Substitutions in a nanobody against a Cytophagales plasmid stabilization system protein

The starting design was a 112-residue nanobody, modelled against a mostly helical surface of a plasmid stabilization system protein from Cytophagales. All structures and binding effects here were computed, and none were measured. Numbering is sequential along each chain rather than by an antibody scheme.

Target: MQYHFEVKEEAADEISDAFTWYEGQKEGLGVEFVNLLEGYFNRITENPLLYPIGSGEERVAVLKRFPYKVVYGIEKETIVVYAVFHTSRNPEDLER

Starting nanobody: EVQLVESGGGLVQAGGSLRLSCVASGITFDNKTVAWYRQPPGNERDWVATIFSFLTFIADSVKGRFTVSRDNAKNTLYLQMNSLEPEDTATYYCWDYDSNIWGQGTLVTVSS

Backbone model:
Amino acid sequence: MQYHFEVKEEAADEISDAFTWYEGQKEGLGVEFVNLLEGYFNRITENPLLYPIGSGEERVAVLKRFPYKVVYGIEKETIVVYAVFHTSRNPEDLER
Amino acid sequence: EVQLVESGGGLVQAGGSLRLSCVASGITFDNKTVAWYRQPPGNERDWVATIFSFLTFIADSVKGRFTVSRDNAKNTLYLQMNSLEPEDTATYYCWDYDSNIWGQGTLVTVSS
């Protein structure tokens, strides 16, 4: 597999917001969050079809331990992360 | 054995710049979540910056002034500190999440 990997600016902002919030709760917790998130990105890169389709052609990986999910898709040879949302968010937000 | 060694600290005037280095041995920084923390004199350790894969995170108090980067070929984490203020005075520590290893620290003193 030779996919390029891209994180949209909005998703990067969401990751940054989540990181800052967790790190403010406990030293090192934000780092735990992004380290877990990197594991999901690596698995997606190795097998982009691993996680189920949530809406349209977008796929959703639900994080363990943290109440977040990753919304991504495949555009040609690029995996694109569209969002990293808190799991309590309305599913309609994923269709944007 | 995992070791992290910080360097580049010193005395600098307010408004000045320093670049800190953290060299790792026993692990590679490639694909690792690694971070900079600092401990001001008499205060608790504060998070400064984290590098995670292709993303970097910077604490709000230093955003726009500090940047973090990684050189995988040299197995080195960097912290570029610009527009230094006396409040940035601290011992700066490098930290590797997976091994939970801290360096011994490098002192940065910013004079007014």
């Amino acid at each position: 597999m030779q996919y390029h990997f891209e994180v949209k600016e909005e998703a990067a902002d969401e990751i940054s917001d989540a990181f800052t919030w967790y790190e403010g709760q406990k030293e090192g917790l934000g780092v735990e969050f992004v380290n877990l998130l990197e594991g999901y990105f690596n698995r997606i890169t190795e097998n982009p079809l691993l996680y189920p389709i949530g809406s349209g052609e977008e796929r959703v990986a639900v994080l363990k331990r943290f109440p977040y999910k990753v919304v991504y898709g495949i555009e040609k040879e690029t995996i694109v992360v569209y969002a990293v949302f808190h799991t309590s968010r309305n599913p309609e937000d994923l269709e944007r | 054995e995992v070791q992290l060694v910080e360097s580049g600290g010193g005395l600098v005037q307010a408004g000045g710049s320093l670049r800190l280095s953290c060299v790792a041995s026993g692990i590679t920084f490639d694909n690792k979540t690694v971070a900079w923390y600092r401990q001001p004199p008499g205060n608790e350790r504060d998070w400064v910056a984290t590098i995670f894969s292709f993303l970097t995170f910077i604490a709000d108090s230093v955003k726009g002034r500090f940047t973090v980067s990684r050189d995988n070929a040299k197995n080195t984490l960097y912290l570029q500190m610009n527009s230094l203020e006396p409040e940035d005075t601290a011992t700066y520590y490098c930290w590797d999440y997976d091994s939970n290893i801290w360096g011994q620290g490098t002192l940065v003193t910013v004079s007014s």

The binder's CDR2 laid Phe52, Phe54 and Phe57 across a largely nonpolar patch that included the target's Phe5, Val7, Ile15, Phe19, Val34 and Phe41. Its Trp95 and Tyr97 in CDR3 covered target Val31, and Thr33 in CDR1 hydrogen-bonded to target Asn35. In the framework, Trp47 rested on target Phe19, Tyr37 hydrogen-bonded to target Glu23, and Arg45 formed a salt bridge with target Glu27.

Each candidate was made from the best design so far, called the parent sequence, and its substitutions were kept only if it improved on that parent.

1. F57R replaced a CDR2 ring that lay against the target's Ile15, Ser16, Phe19 and Val34. It yielded a binder predicted to grip less firmly than the parent sequence. No reliable pose emerged, but a charged side chain probably suited this greasy patch poorly.

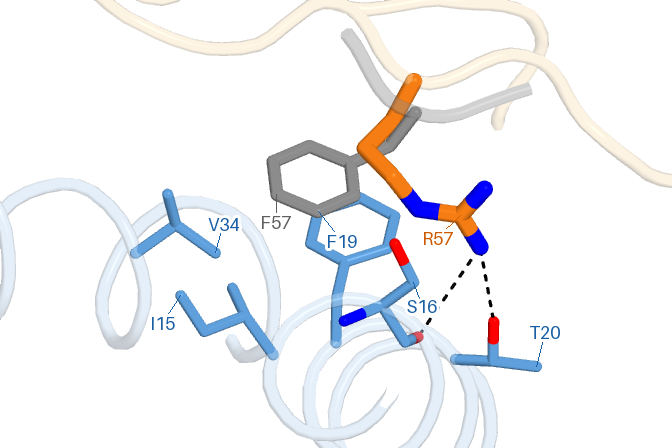
F57R near target Ile15, Ser16, Phe19 and Val34, with the old side chain gray, the new one orange and target residues blue. These views use one predicted model apiece and draw its polar contacts as dashes; the text counts only contacts that most of the models share.

2. L55F enlarged a CDR2 leucine that only grazed the target's Ile15. With this substitution, the binder was predicted to bind more readily. Phe55 reached target Val7, Ile15, Glu38 and Phe41, so the larger ring likely filled space that leucine had left open. This became the parent sequence.

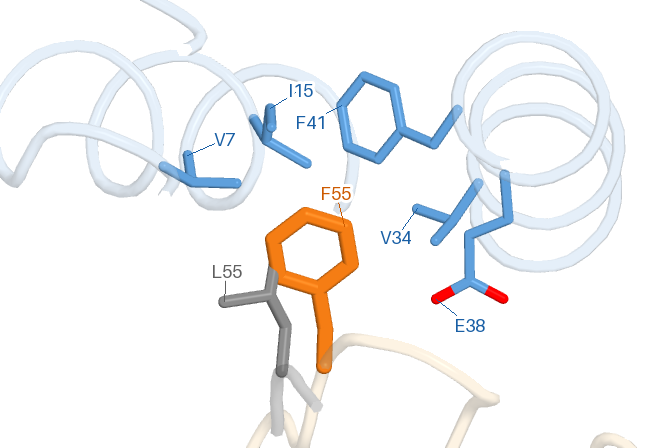
L55F beside target Val7, Ile15, Glu38 and Phe41.

3. F52R and Y97E put charges in place of two rings. Phe52 had touched the target's Phe19, Val31, Val34 and Glu38, and Tyr97 its Val31, Glu32 and Asn35. Predicted binding fell far short of the parent's, with no dependable pose. Either substitution could have cost nonpolar cover over target Val31.

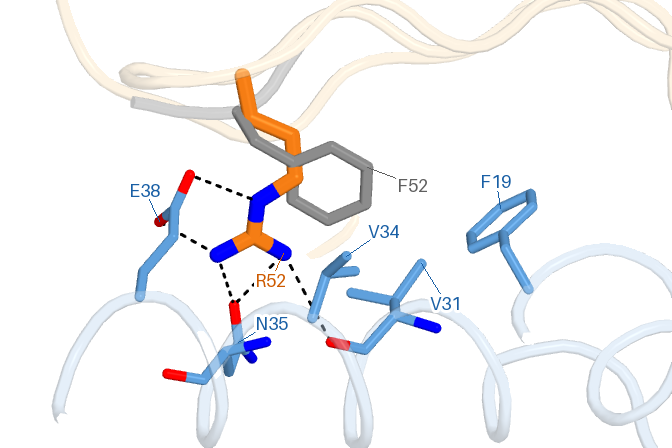
F52R among target Phe19, Val31, Val34 and Glu38.

4. T33Y and Y97E changed the binder's hydrogen-bonding partner for target Asn35 and the ring over target Val31. The candidate looked like a much worse binder in the model, and its placement was uncertain. Tyr33 may have been too bulky, or Glu97 may have been repelled by target Glu32.

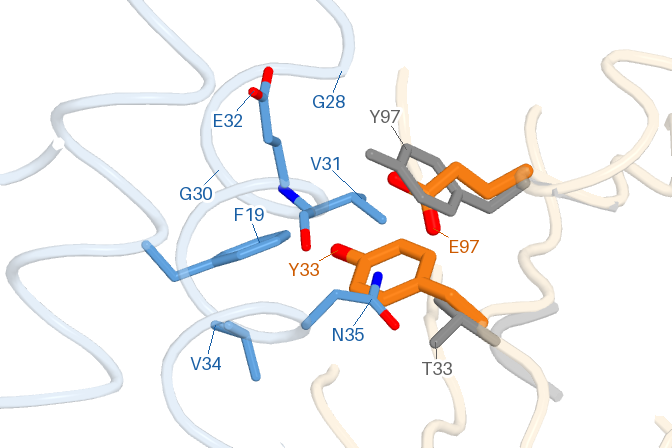
T33Y and Y97E, laid onto the parent's pose, near target Val31, Glu32 and Asn35.

5. K32N changed a CDR1 lysine that had no lasting contact with the target. It gave a weaker predicted grip than the parent sequence. Asn32 made no regular contact either, but the binder's Phe52 lost target Phe19 and Val31, and its Ser53 lost a backbone hydrogen bond to target Glu38. The effect may have been indirect, through loop shape or the loss of positive charge near an acidic surface.

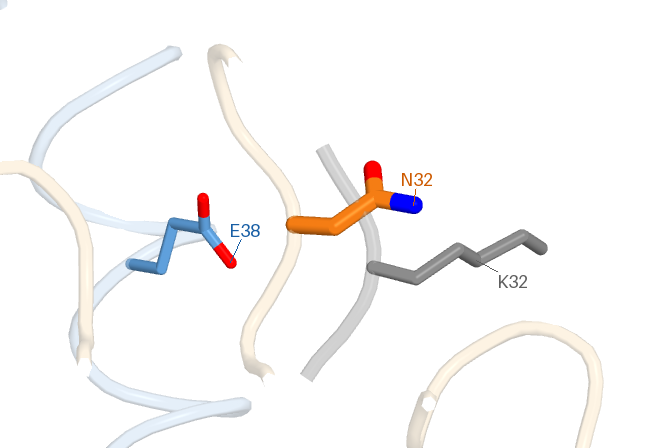
K32N with target Glu38.

6. F55L and Y97F shrank the ring touching target Val7, Ile15, Glu38 and Phe41, and took the hydroxyl off the ring beside target Asn35. The binder was now expected to bind far less readily, and no clear pose was found. Reversing the gain from candidate 2 probably contributed, while the hydroxyl's role stayed unresolved.

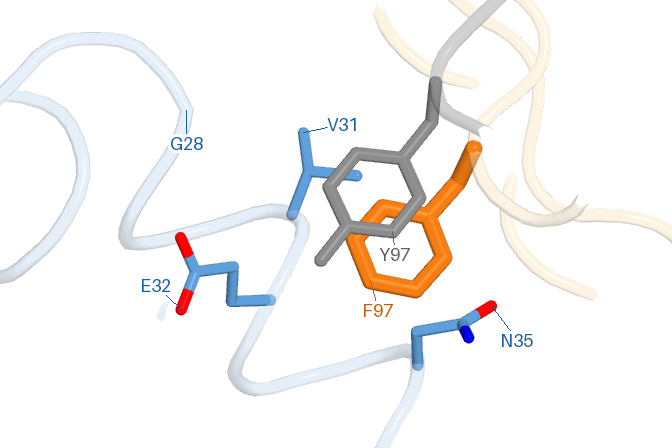
Y97F near target Val31, Glu32 and Asn35.

7. T50M and F54V both altered CDR2. Thr50 had brushed the target's Phe19 and Val31, while Phe54 lay against its Phe5, Glu38 and Phe41 and made a backbone hydrogen bond to that glutamate. The candidate greatly underperformed the parent in predicted binding. With no trustworthy pose, crowding by methionine and valine's short reach were both just guesses.

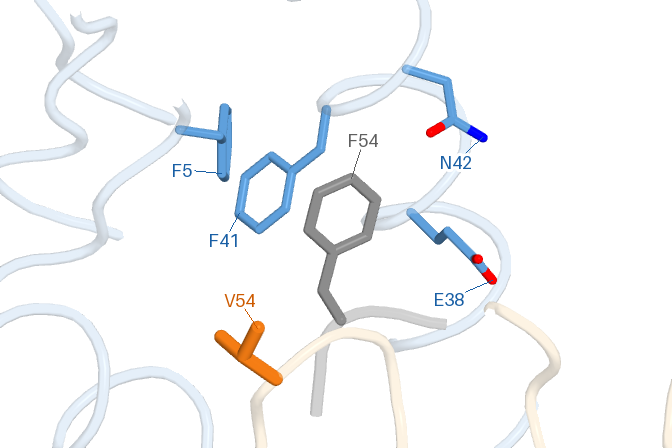
F54V beside target Phe5, Glu38 and Phe41.

8. F54L changed that same ring alone, keeping the position nonpolar. The candidate looked like a worse binder in the prediction. Leu54 did not stay against the target, and the binder's Phe52 and Ser53 lost contacts too. In this parent, the ring apparently helped seat CDR2 against target Phe5 and Phe41.

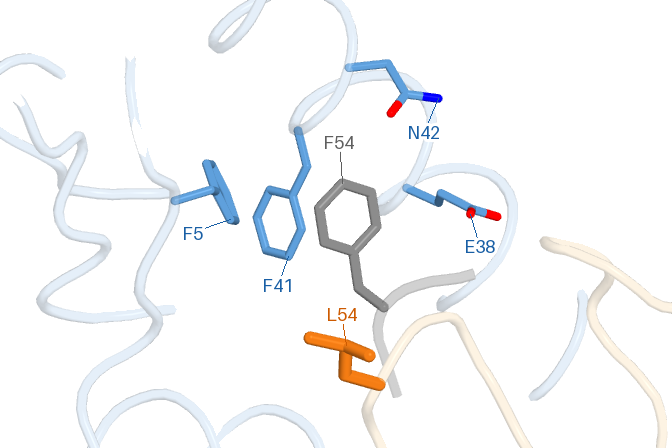
F54L with target Phe5, Glu38 and Phe41.

9. F52Y and Y97D added a hydroxyl to one ring over target Val31 and replaced another with a short acid. They yielded a binder predicted to hold less firmly. Tyr52 hydrogen-bonded to target Asn35 and Glu38 but left Phe19 and Val31, Asp97 hardly reached the target, and the binder's Thr33 lost its hydrogen bond. The new polar contacts seemingly could not repay these losses.

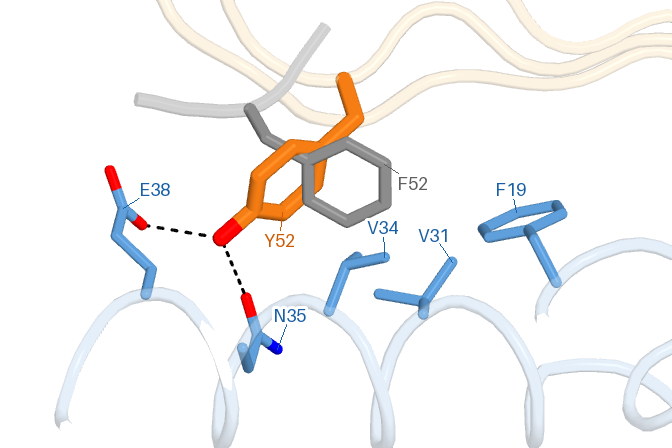
F52Y among target Phe19, Val31, Asn35 and Glu38.

10. D30S and F55L changed a CDR1 aspartate with no regular target contact and the ring beside target Val7 and Phe41. The binder was predicted to bind much less readily and had no well-defined pose. Leu55 was again a likely contributor, though Ser30 may have added to the drop.

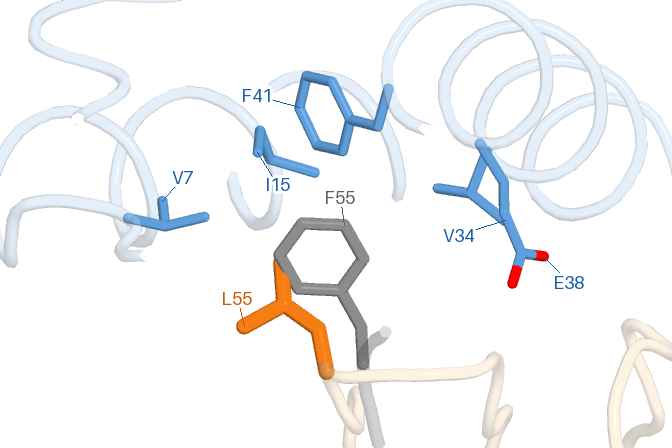
F55L near target Val7, Ile15, Glu38 and Phe41.

11. S53G and F57I trimmed two CDR2 residues. Ser53 had made a backbone hydrogen bond to target Glu38, and Phe57 had covered target Ile15, Ser16, Phe19 and Val34. Modelled binding far outperformed the parent's. Gly53 only skimmed target Glu38, Ile57 kept target Ser16 and Phe19, and the binder's Phe52 shed contacts, while its Tyr37 gained a hydrogen bond to the backbone of target Gly28. A slimmer, more flexible loop may have let the framework settle closer, though neither substitution could be credited alone. Both passed into the new parent sequence.

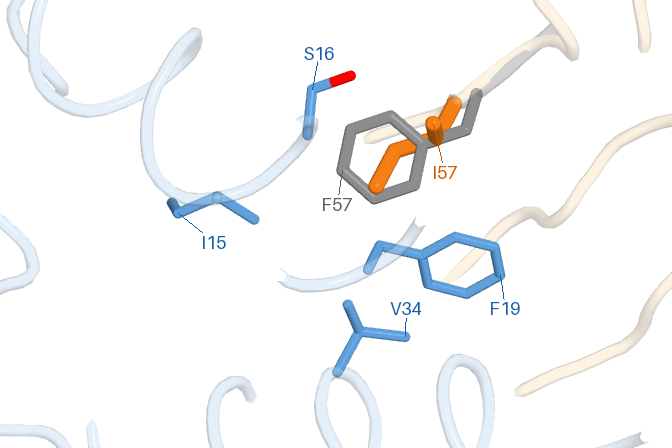
F57I beside target Ile15, Ser16, Phe19 and Val34.

12. G53Y and F54Y replaced the glycine near target Glu38 and a phenylalanine that, in this parent, no longer stayed against the target. The candidate looked like a worse binder computationally. Both tyrosines made backbone hydrogen bonds to target Glu38, and Tyr54 also bonded to target Asn42 and Thr45, but the binder's Tyr37 lost its bond to target Gly28. The added CDR2 contacts may have come at the expense of the framework's fit.

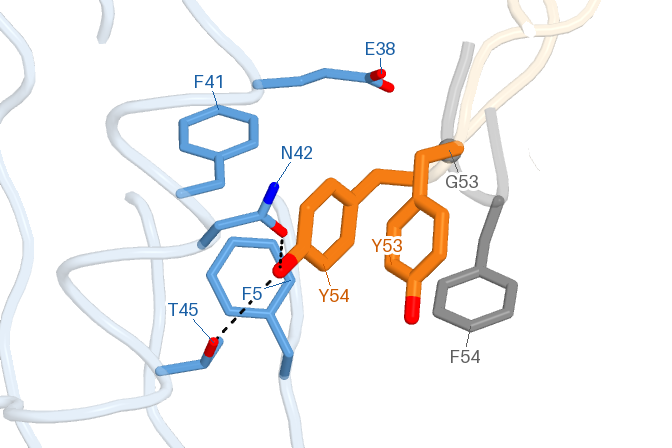
G53Y and F54Y near target Phe5, Glu38, Phe41, Asn42 and Thr45.

13. T33S and A35V changed a threonine that touched target Val31 and hydrogen-bonded to target Asn35, and an alanine that grazed the same valine. They gave a far weaker predicted grip. The binder's Val35 did meet target Val31, but Ser33 lost the hydrogen bond. Threonine's methyl may have held its hydroxyl in place, or the added valine may have displaced it.

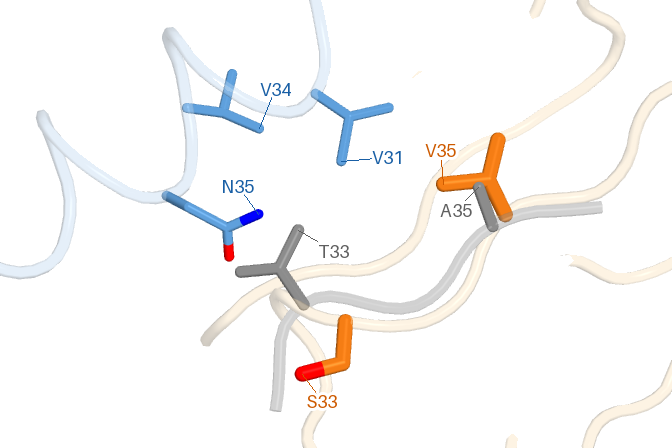
T33S and A35V beside target Val31, Val34 and Asn35.

14. F29I and V34L swapped two nonpolar CDR1 residues of the binder, neither in sustained contact with the target. The binder was then predicted to bind more readily. The new side chains also stayed off the interface, so contacts did not explain the gain, although better internal packing was possible. Both were carried into the parent sequence.

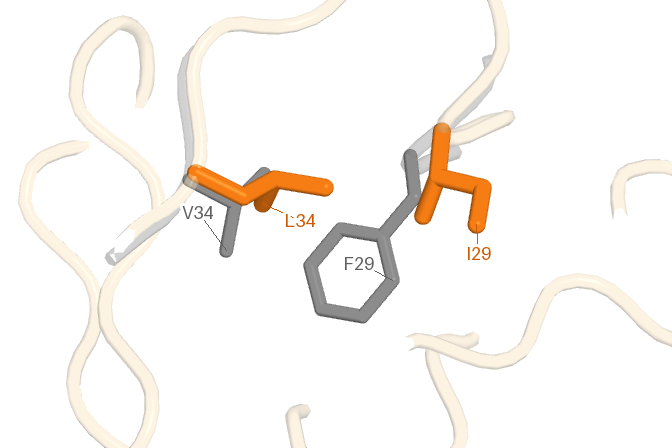
F29I and V34L in the binder, with no target residue close enough to draw.

15. T50Y and Y97Q enlarged a residue resting on target Phe19 and removed the ring over target Val31, Glu32 and Asn35. The candidate underperformed the parent in predicted binding. The pose shifted, with Tyr50 reaching target Phe19 and Val31 and Gln97 making only glancing contact. The binder's Thr33 and Tyr37 lost their bonds to target Asn35 and Glu23, suggesting a poorer overall seat.

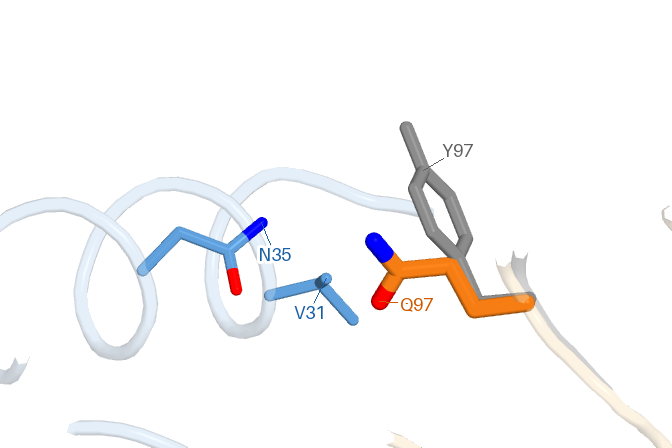
Y97Q near target Val31 and Asn35, with the parent laid onto the candidate's pose.

16. T33Q and D98T lengthened the binder's partner for target Asn35 and changed a CDR3 aspartate that lightly touched the same asparagine. The candidate looked like a much poorer binder in the model. Gln33 kept the hydrogen bond and Thr98 made no lasting contact, but the binder moved, and its Tyr37 lost target Glu23 and Glu27. The longer side chain may have bonded only by pushing the binder out of position.

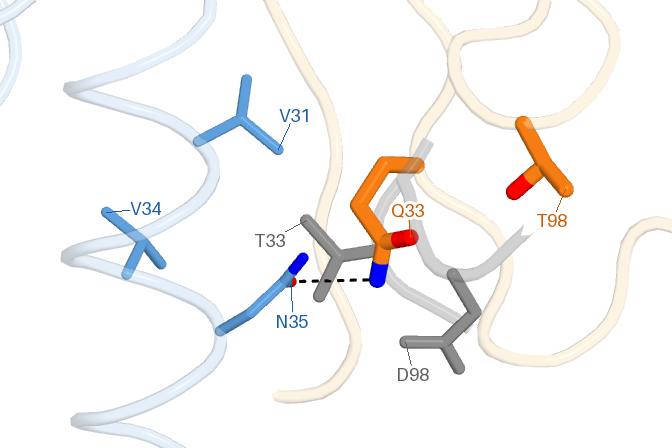
T33Q and D98T near target Val31, Val34 and Asn35.

17. G53T put a branched side chain on the glycine that skimmed target Glu38. It yielded a binder predicted to grip far less firmly. Thr53 made a backbone hydrogen bond to that glutamate, but the pose shifted and the binder's Tyr37 lost target Glu23. This single substitution suggested that the parent's fit depended on glycine's small size or backbone freedom.

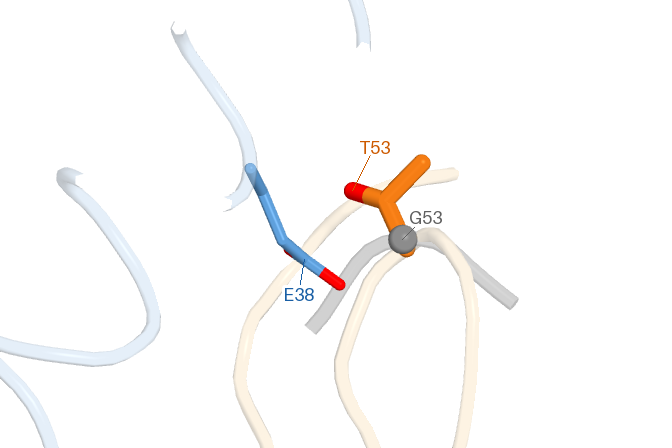
G53T beside target Glu38.

18. F55G and W95H removed the ring against target Phe5, Val7 and Phe41 and shrank the one over target Gly28 and Val31. The binder was expected to bind far less readily. Neither new residue held contact, and the binder's Trp102 lost target Glu27. Its Phe54 moved onto target Phe5 and Glu38, which apparently could not make up for the lost aromatic surface.

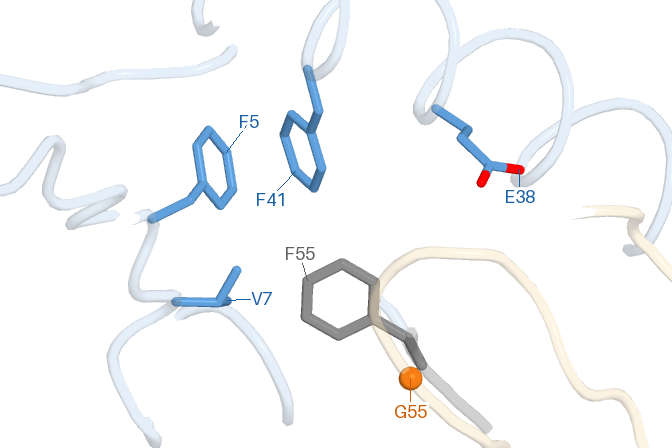
F55G near target Phe5, Val7 and Phe41.

The best design was candidate 14, carrying F29I, V34L, S53G, L55F and F57I. It had a well-defined modelled interface and was predicted to bind far better than the start.

Final nanobody: EVQLVESGGGLVQAGGSLRLSCVASGITIDNKTLAWYRQPPGNERDWVATIFGFFTIIADSVKGRFTVSRDNAKNTLYLQMNSLEPEDTATYYCWDYDSNIWGQGTLVTVSS

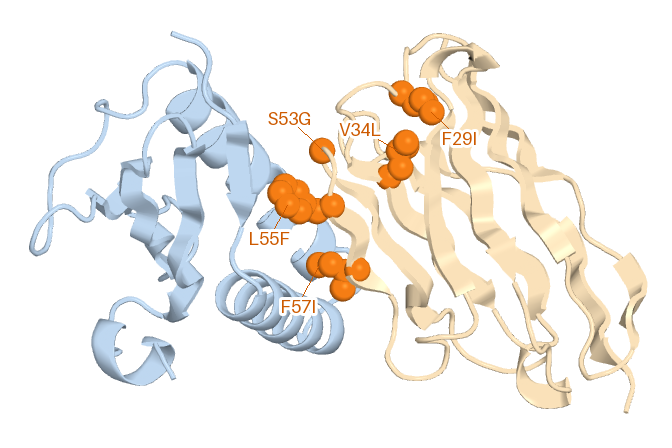
The final complex, with the target pale blue, the binder pale orange and side chains that differ from the start as orange spheres.

For this target, the predictions favored nonpolar cover flanked by well-placed polar contacts. On the binder, that meant a ring at 55 against target Phe5, Val7 and Phe41, Phe52 on target Val34, and Trp95 and Tyr97 over target Val31. Target Phe19 was covered by the binder's Trp47, a small Thr50 and a nonpolar Ile57, the last introduced together with a flexible Gly53. The polar anchors were binder Thr33 to target Asn35, Tyr37 to target Glu23 and Gly28, and Arg45 to target Glu27.

The predictions disfavored charges on the nonpolar patch, smaller side chains at binder position 55, and replacing Gly53 once it was in place. Every candidate that changed the binder's Thr33 or Tyr97 also fared worse, though always alongside a second substitution. Extra CDR2 hydrogen bonds to target Glu38 did not improve predicted binding when the framework or CDR1 lost contacts in exchange.